Designing a minibinder for a Thermicanus DUF1462 family protein

A tryptophan, with its broad aromatic ring, is the landmark of this site on the target, a DUF1462 family protein from Thermicanus. Around it lie proline-rich loops, a leucine and some positively charged side chains. Every structure and outcome here is a computed estimate, plausible perhaps, but never measured.

The target sequence: MKPLEIIVIGSENYCATCIGAPSSRETASWLQSALSRRYDPSQFFVRYIDMDSVSGEEGISFLKDIEGDPFYPVIVIGGRVVSEGPPSLKGLYQELEQVGLKAKQKTSLAGG

The starting binder, 79 residues long: SDAEIRRIARERYGVPEEHAQVVLDVLTPENRAKFVELVLSGKLPTSDFHDLVVGARIMPSPEKQGEFNEDFESIAAAN

Folding the sequences together gives this model.
């Protein structure tokens, strides 16, 4: 089973629109934890791309579909940008389930 | 009290008091009571506290606070 790659693209020099908002790197780390609470972590992993580093060349290809300046963090799933700016968990849940991820059942013990 | 939670956050978790207050402010009254119990009992892992701080800072608007509180409920259920 191949885990889904969730790419978070950010820049250390970019200020999110929210006062005191976490950096894009902090957002990526948090997404790994937050999504693991809803989805078994065997199904996905989060990778951060820093546009201010050498790895930024890879980020350019993902951002080509964005018209104008990107609003970081930018989230890419399946090669497609699904979110710009501070993410919505509900929006991400919809995108992930659309590509086949299965949410955990809240009552795993009961099973039935 | 909020002041005691902020002090514990600073002293035991390494979390600035203003960030601990952001978490307290975005939780529903029911979830706030659960959060306080976990903090005072020492049952909240440090990594979960830090995740709550980041989540509260990402999702401060009223429309996103519901998402934050649902995520908190998952953390609380695990502990």
């Amino acid at each position: 089973m191949k885990p889904l790659e969730i790419i978070v693209i950010g820049s250390e020099n970019y200020c999110a629109t929210c006062i005191g908002a976490p950096s894009s790197r902090e957002t990526a780390s948090w997404l790994q934890s937050a999504l693991s609470r809803r989805y078994d972590p065997s199904q996905f992993f989060v990778r951060y791309i820093d546009m201010d580093s050498v790895s930024g060349e890879e980020g350019i290809s993902f951002l080509k579909d964005i018209e104008g300046d990107p609003f970081y963090p930018v989230i890419v799933i399946g090669g497609r940008v699904v979110s710009e700016g501070p993410p919505s968990l509900k929006g991400l849940y919809q995108e992930l389930e659309q590509v086949g991820l299965k949410a955990k059942q809240k009552t795993s013990l009961a099973g039935g | 009290s909020d002041a005691e939670i902020r002090r514990i956050a600073r002293e035991r978790y390494g979390v600035p008091e203003e960030h601990a207050q952001v978490v307290l402010d975005v939780l529903t009254p029911e979830n706030r009571a659960k959060f306080v119990e976990l903090v005072l009992s020492g049952k909240l892992p440090t990594s979960d506290f830090h995740d709550l701080v980041v989540g509260a800072r990402i999702m401060p608007s009223p429309e996103k606070q519901g998402e934050f509180n649902e995520d908190f409920e998952s953390i609380a259920a695990a502990n």

The binder's fourth helix and the loop after it set Asp51, Val54, Ile58 and Met59 against the target's Trp30. From the fifth helix, Glu67 meets the target's Ser88, Leu89 and Lys90, while Asp71, Ser74 and Ile75 gather at the target's Arg37. Each variant carries mutations made in the best binder so far, the incumbent.

Would asparagine in place of Ile58, with leucine in place of Asp71, make the binder better? Probably not; it looks far worse, and no reliable complex emerges. Ile58 lay among the target's Pro22, Thr27, Trp30 and Pro87, a largely nonpolar patch, while Asp71 formed a salt bridge with its Arg37. A polar amide in the patch or an uncharged leucine beside the arginine could each be responsible.

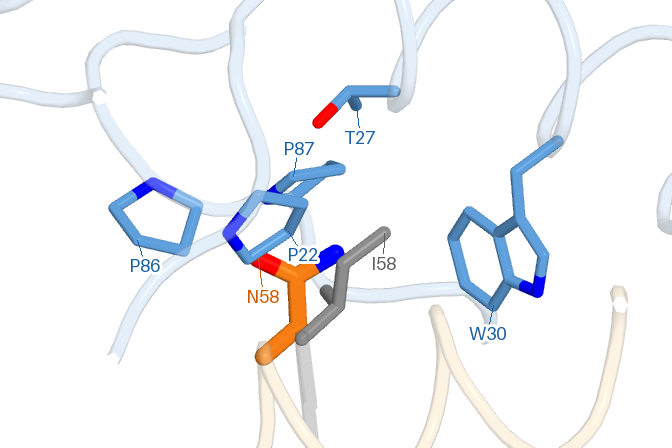
Asparagine in place of Ile58, with the old side chain gray, the new one orange and the target's Pro22, Thr27, Trp30, Pro86 and Pro87 blue. In every panel, a dashed line is a polar contact in that particular model; the text goes by what most predictions agree on, which may be fewer bonds.

With proline in place of Gly66 and threonine in place of Ser74, which way does binding move? Upward, by prediction, and this variant becomes the incumbent. Position 66 has no lasting target contact either way, and threonine rests on the target's Arg37 as serine did. Elsewhere, Ile58 and Lys64 gain contact with the target's Pro86 and Ser88 respectively, while Arg57 loses its hydrogen bond to the target's Gly20. These shifts do not clearly explain the gain.

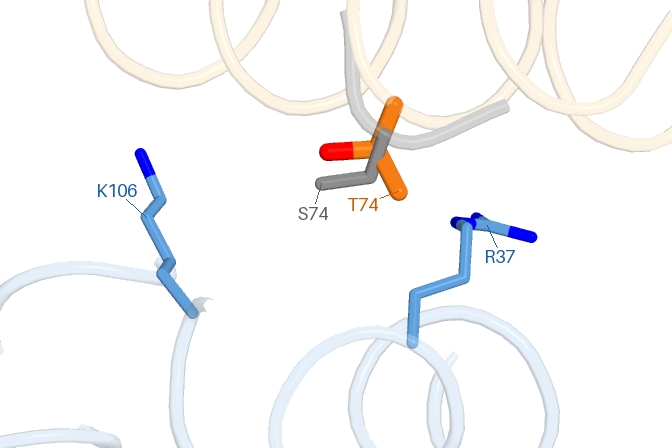
Threonine in place of Ser74, with the target's Arg37 and Lys106.

How would aspartate in place of Glu67 and methionine in place of Glu70 change engagement with the target? They are predicted to weaken it greatly, leaving no trustworthy pose. Glu67 hydrogen-bonded to the backbone of the target's Leu89 and Lys90; aspartate keeps the charge but, being a carbon shorter, may not reach. Glu70 had no steady partner on the target.

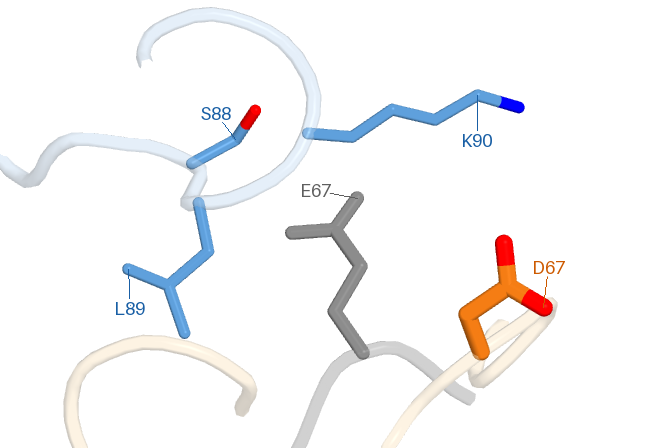
Aspartate in place of Glu67, overlaid on the incumbent's pose beside the target's Ser88, Leu89 and Lys90.

Is glycine in place of Ala9, again with aspartate in place of Glu67, an improvement or a regression? A large predicted regression, with no settled complex. Ala9, in the first helix, made no regular target contact, so suspicion falls again on the shortened acid, although glycine could also loosen that helix.

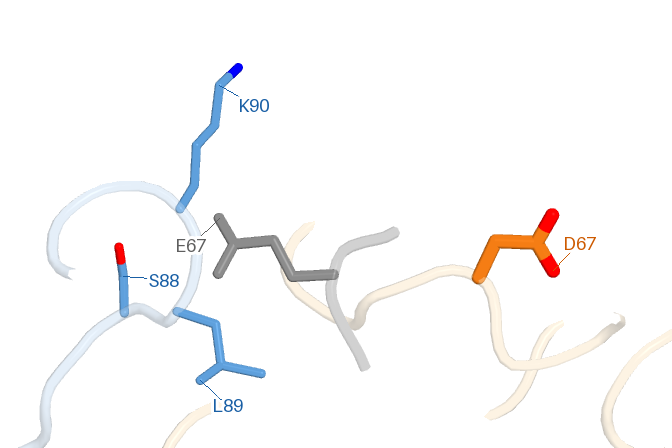
Aspartate in place of Glu67, superimposed on the incumbent's pose near the target's Ser88, Leu89 and Lys90.

Would serine in place of Pro45 and methionine in place of Glu70 help? Probably not; the variant looks far worse and cannot be placed with confidence. Neither original residue held on to the target, so contacts offer no explanation.

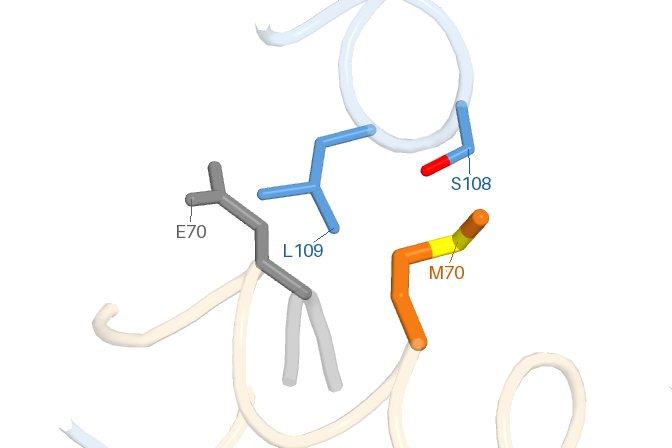
Methionine in place of Glu70, with the target's Ser108 and Leu109.

In which direction do valine in place of Glu67 and tyrosine in place of Thr74 send binding? Steeply downward in the prediction, with no dependable pose. Valine's side chain cannot make glutamate's hydrogen bonds to the target backbone, and tyrosine may be too bulky where threonine met the target's Arg37.

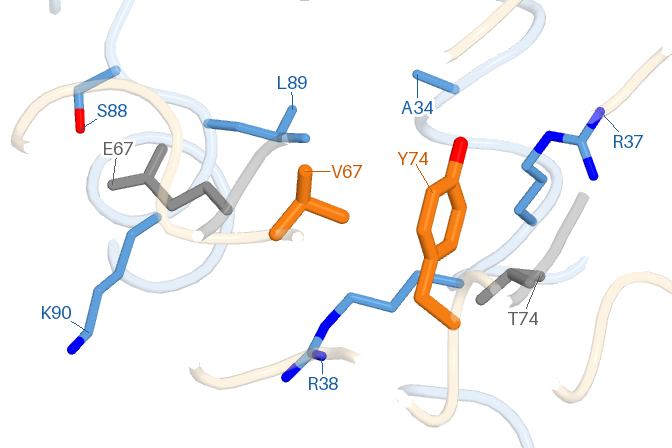
Valine in place of Glu67 and tyrosine in place of Thr74, with the target's Arg37, Leu89 and Lys90.

What would proline in place of Asp51 and alanine in place of Ile58 do to engagement? They are expected to weaken it severely, and the binder finds no clear seat. Proline removes the acid that paired with the target's Arg37 and may distort the fourth helix. Alanine is probably too small to fill isoleucine's space beside the target's Trp30.

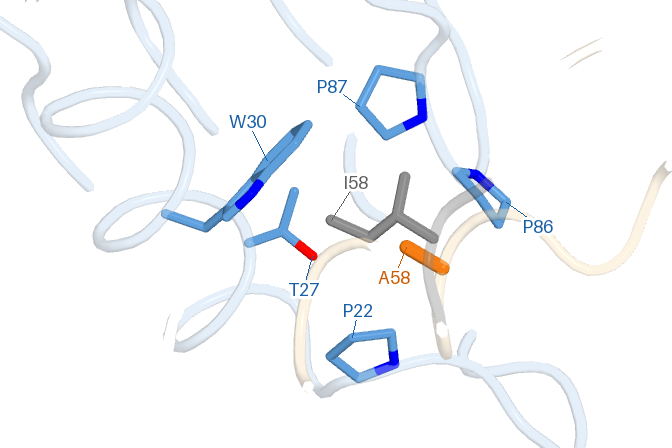
Alanine in place of Ile58, overlaid on the incumbent's pose among the target's Pro22, Thr27, Trp30 and Pro87.

Is tryptophan in place of Glu67, with methionine in place of Ile75, a step forward or back? A long step back, as computed, with the pose left uncertain. A large ring seems a poor substitute for a carboxylate that bonds to the target backbone. Replacing Ile75, which leaned on the target's Arg37, may add to the cost.

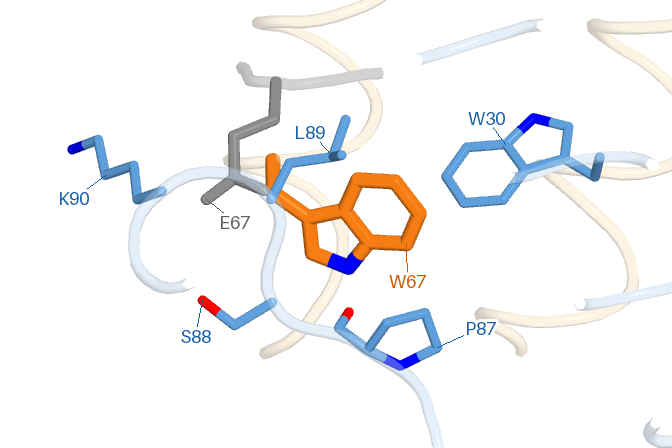
Tryptophan in place of Glu67, with the target's Trp30, Ser88, Leu89 and Lys90.

Would methionine in place of Arg57 and glutamine in place of Glu67 improve the binder? Probably not; it looks worse. Methionine lies along the target's Gly20, Ala21 and Pro22 but gives up arginine's hydrogen bond to the Ala21 backbone. Glutamine keeps the backbone bonds to the target's Leu89 and Lys90 and also bonds to its Ser88, though it no longer nestles against Leu89. The missing arginine bond, or the missing negative charge near Lys90, may account for the decline.

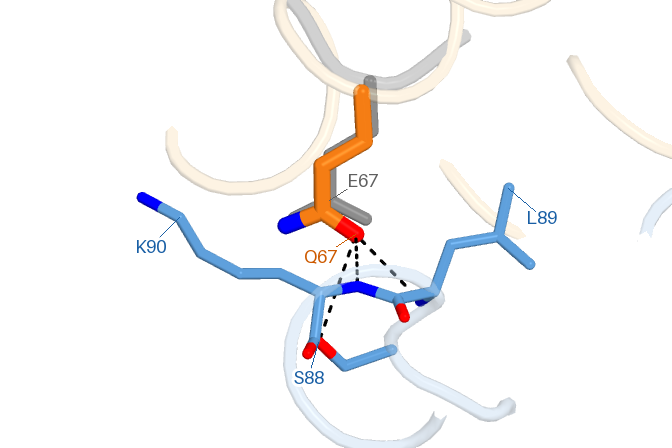
Glutamine in place of Glu67, with the target's Ser88, Leu89 and Lys90.

Where does binding go with isoleucine in place of Val54 and lysine in place of Pro60? Predicted binding rises, and both mutations join the incumbent. Isoleucine meets the target's Pro22 and Trp30, as valine did, and its extra carbon may cover them more fully. Lys60 only grazes the target's Gly20, and Glu67 stops resting against the target's Leu89. Neither mutation can be credited alone.

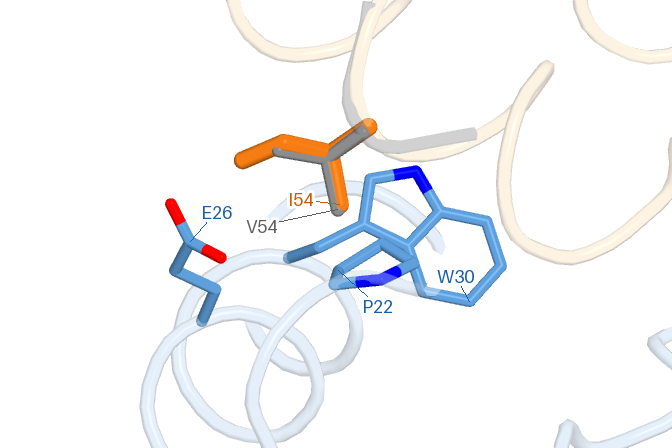
Isoleucine in place of Val54, with the target's Pro22, Glu26 and Trp30.

How would tyrosine in place of Gly55 and leucine in place of Ile58 alter engagement? They weaken it sharply in the prediction. Tyrosine presses on the target's Trp30 and Leu89, where glycine merely brushed the tryptophan, but the binder's Met59 loses that ring. Leucine keeps the target's Pro22 and Trp30 while losing its Thr27, Pro86 and Pro87. Shape seems to matter here as well as greasiness.

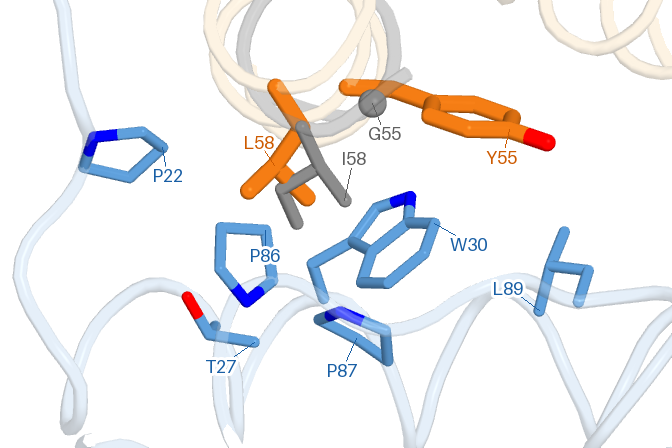
Leucine in place of Ile58 and tyrosine in place of Gly55, with the target's Pro22, Trp30 and Leu89.

Do asparagine in place of Asp71 and methionine in place of Ile75 bring a gain or a loss? A large predicted loss. Methionine still touches the target's Arg37, but asparagine forfeits the salt bridge and only skims the target's Ala34, Arg37 and Leu89. The binder's Asp51 also eases off the target's Trp30. Because asparagine is about the size of aspartate, the lost charge is a likely cause.

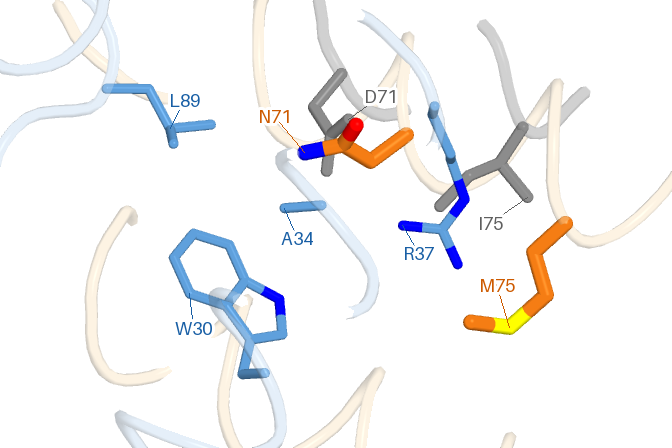
Asparagine in place of Asp71 and methionine in place of Ile75, with the target's Trp30, Ala34, Arg37 and Leu89.

Would glutamine in place of Glu67 and threonine in place of Asp71 make a better binder? Probably not; it looks much worse. Glutamine preserves glutamate's contacts, though not its charge. Threonine loses the salt bridge and scarcely reaches the target's Arg37 and Leu89; the binder's Thr74 also leaves that arginine as Asp51 settles against it. This again suggests a need for the acid at position 71.

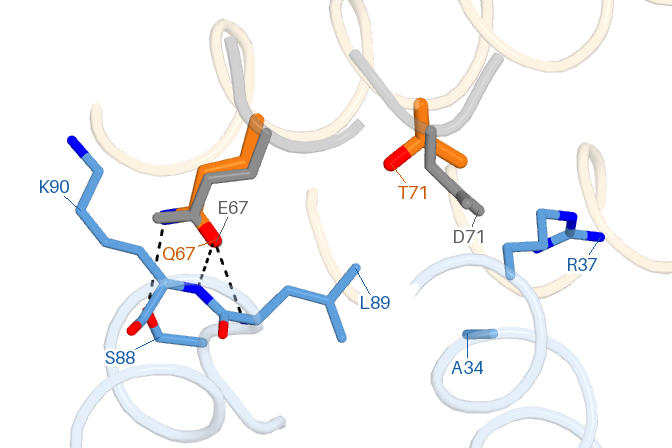
Glutamine in place of Glu67 and threonine in place of Asp71, with the target's Arg37, Ser88, Leu89 and Lys90.

With alanine in place of Gly55 and methionine in place of Lys64, does binding rise or fall? It is computed to fall a long way. Alanine now bears on the target's Trp30. Methionine stays against the target's Ser88 without lysine's hydrogen bond to its Pro86 backbone, and the binder's Arg57 gains a salt bridge to the target's Glu26. The contacts give no clear cause, though a side chain at position 55 may crowd the tryptophan.

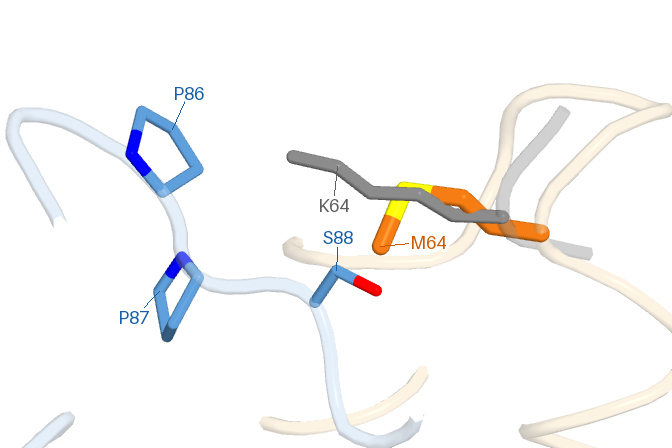
Methionine in place of Lys64, with the target's Pro86, Pro87 and Ser88.

How does engagement respond to threonine in place of Arg57 and methionine in place of Ile58? It is predicted to weaken greatly. Threonine touches the target's loop from Gly20 to Pro22 but lacks arginine's backbone hydrogen bond. Methionine retains isoleucine's partners except the target's Pro86, yet its flexible chain may fit them less snugly.

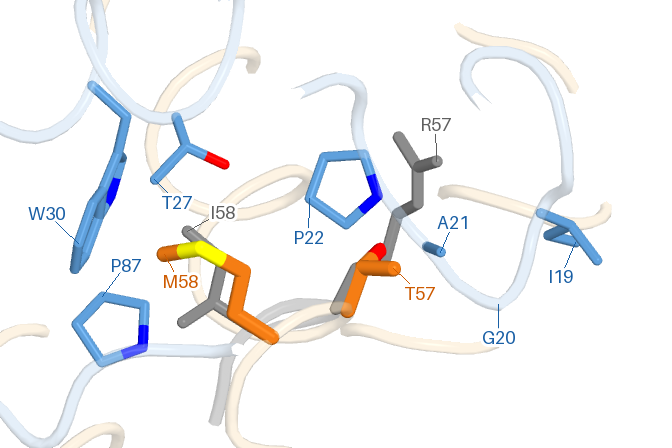
Methionine in place of Ile58 and threonine in place of Arg57, with the target's Gly20, Ala21, Pro22 and Trp30.

Is methionine in place of Ile54, with leucine in place of Lys64, an improvement or a regression? A predicted improvement, and the new incumbent. Methionine keeps the target's Pro22 and Trp30 and reaches its Glu26 too. Leucine trades the hydrogen bond to the target's Pro86 for nonpolar contact with it, and stays on its Ser88. The binder's Glu67 also closes on that serine, while Asp51 eases off the tryptophan. Broader packing at either mutated position may be the reason, and lysine's bond appears dispensable.

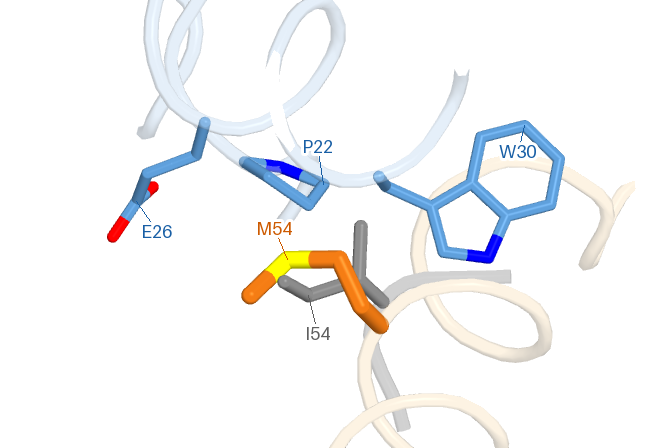
Methionine in place of Ile54, with the target's Pro22, Glu26 and Trp30.

Would asparagine in place of Ile58 and alanine in place of Leu64 serve better? Probably not; the variant looks far worse. Asparagine hydrogen-bonds to the target's Thr27 but loses its Pro87, and alanine falls out of steady contact. Among other shifts, the binder's Arg57 loses a bond to the target's Gly20 backbone. The new polar bond apparently cannot repay the lost packing.

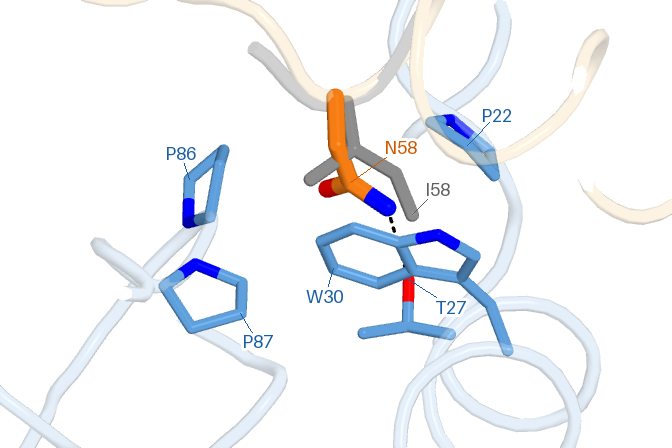
Asparagine in place of Ile58, with the target's Pro22, Thr27, Trp30 and Pro87.

Which way does binding turn with lysine in place of Ile58 and leucine in place of Glu67? Sharply downward, by prediction, with no credible complex. Lysine brings a charge to the nonpolar patch beside the target's Trp30, while leucine cannot supply glutamate's hydrogen bonds to its Ser88, Leu89 and Lys90. Either mismatch might suffice.

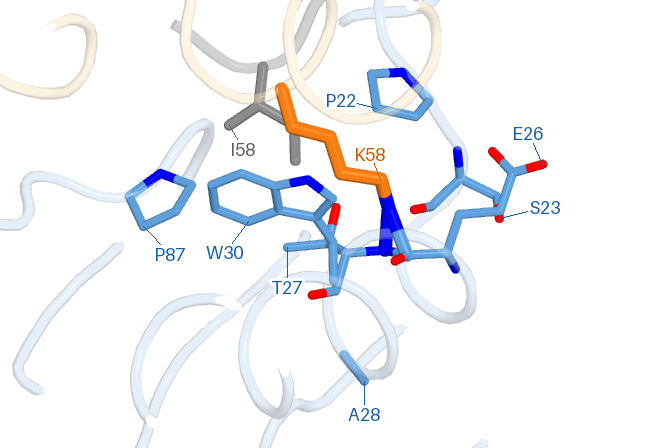
Lysine in place of Ile58, with the target's Pro22, Glu26, Thr27 and Trp30.

The best design overall carries Met54, Lys60, Leu64, Pro66 and Thr74. It is predicted to bind far better than the starting design, through a confidently modelled interface.

Its sequence: SDAEIRRIARERYGVPEEHAQVVLDVLTPENRAKFVELVLSGKLPTSDFHDLVMGARIMKSPELQPEFNEDFETIAAAN

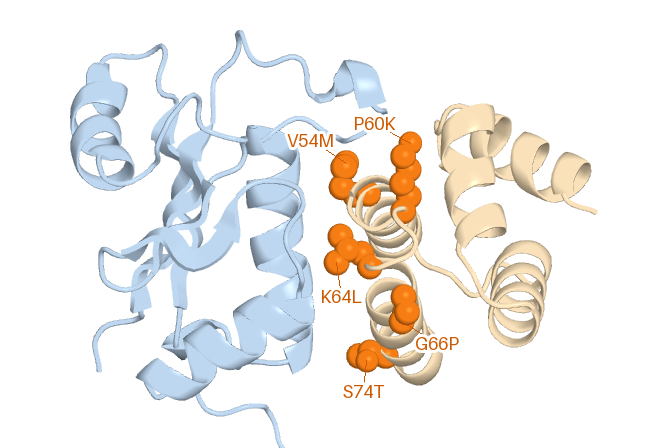
The whole final complex, target pale blue and binder pale orange, with side chains that differ from the start as orange spheres.

So what does this target want from a binder? The predictions favor well-fitted nonpolar side chains around its Trp30 and neighboring prolines: isoleucine at binder position 58, methionine at 54 and 59, and leucine at 64, with glycine kept at 55. They favor glutamate at 67, bonding to the target's Ser88 and the backbone of its Leu89 and Lys90, and aspartates at 51 and 71 facing its Arg37, flanked by the binder's Thr74 and Ile75. In the final model, the binder's Arg57 and Lys60 also bond to the target backbone at Gly20 and Ile19 respectively, and Glu70 pairs with the target's Lys90.

The predictions argue against shrinking, reshaping or adding polarity at binder position 58, enlarging 55, shortening the acid at 67, and giving up Arg57 or any of these acids. Since the mutations came in pairs, each preference remains an inference about where the effect lies.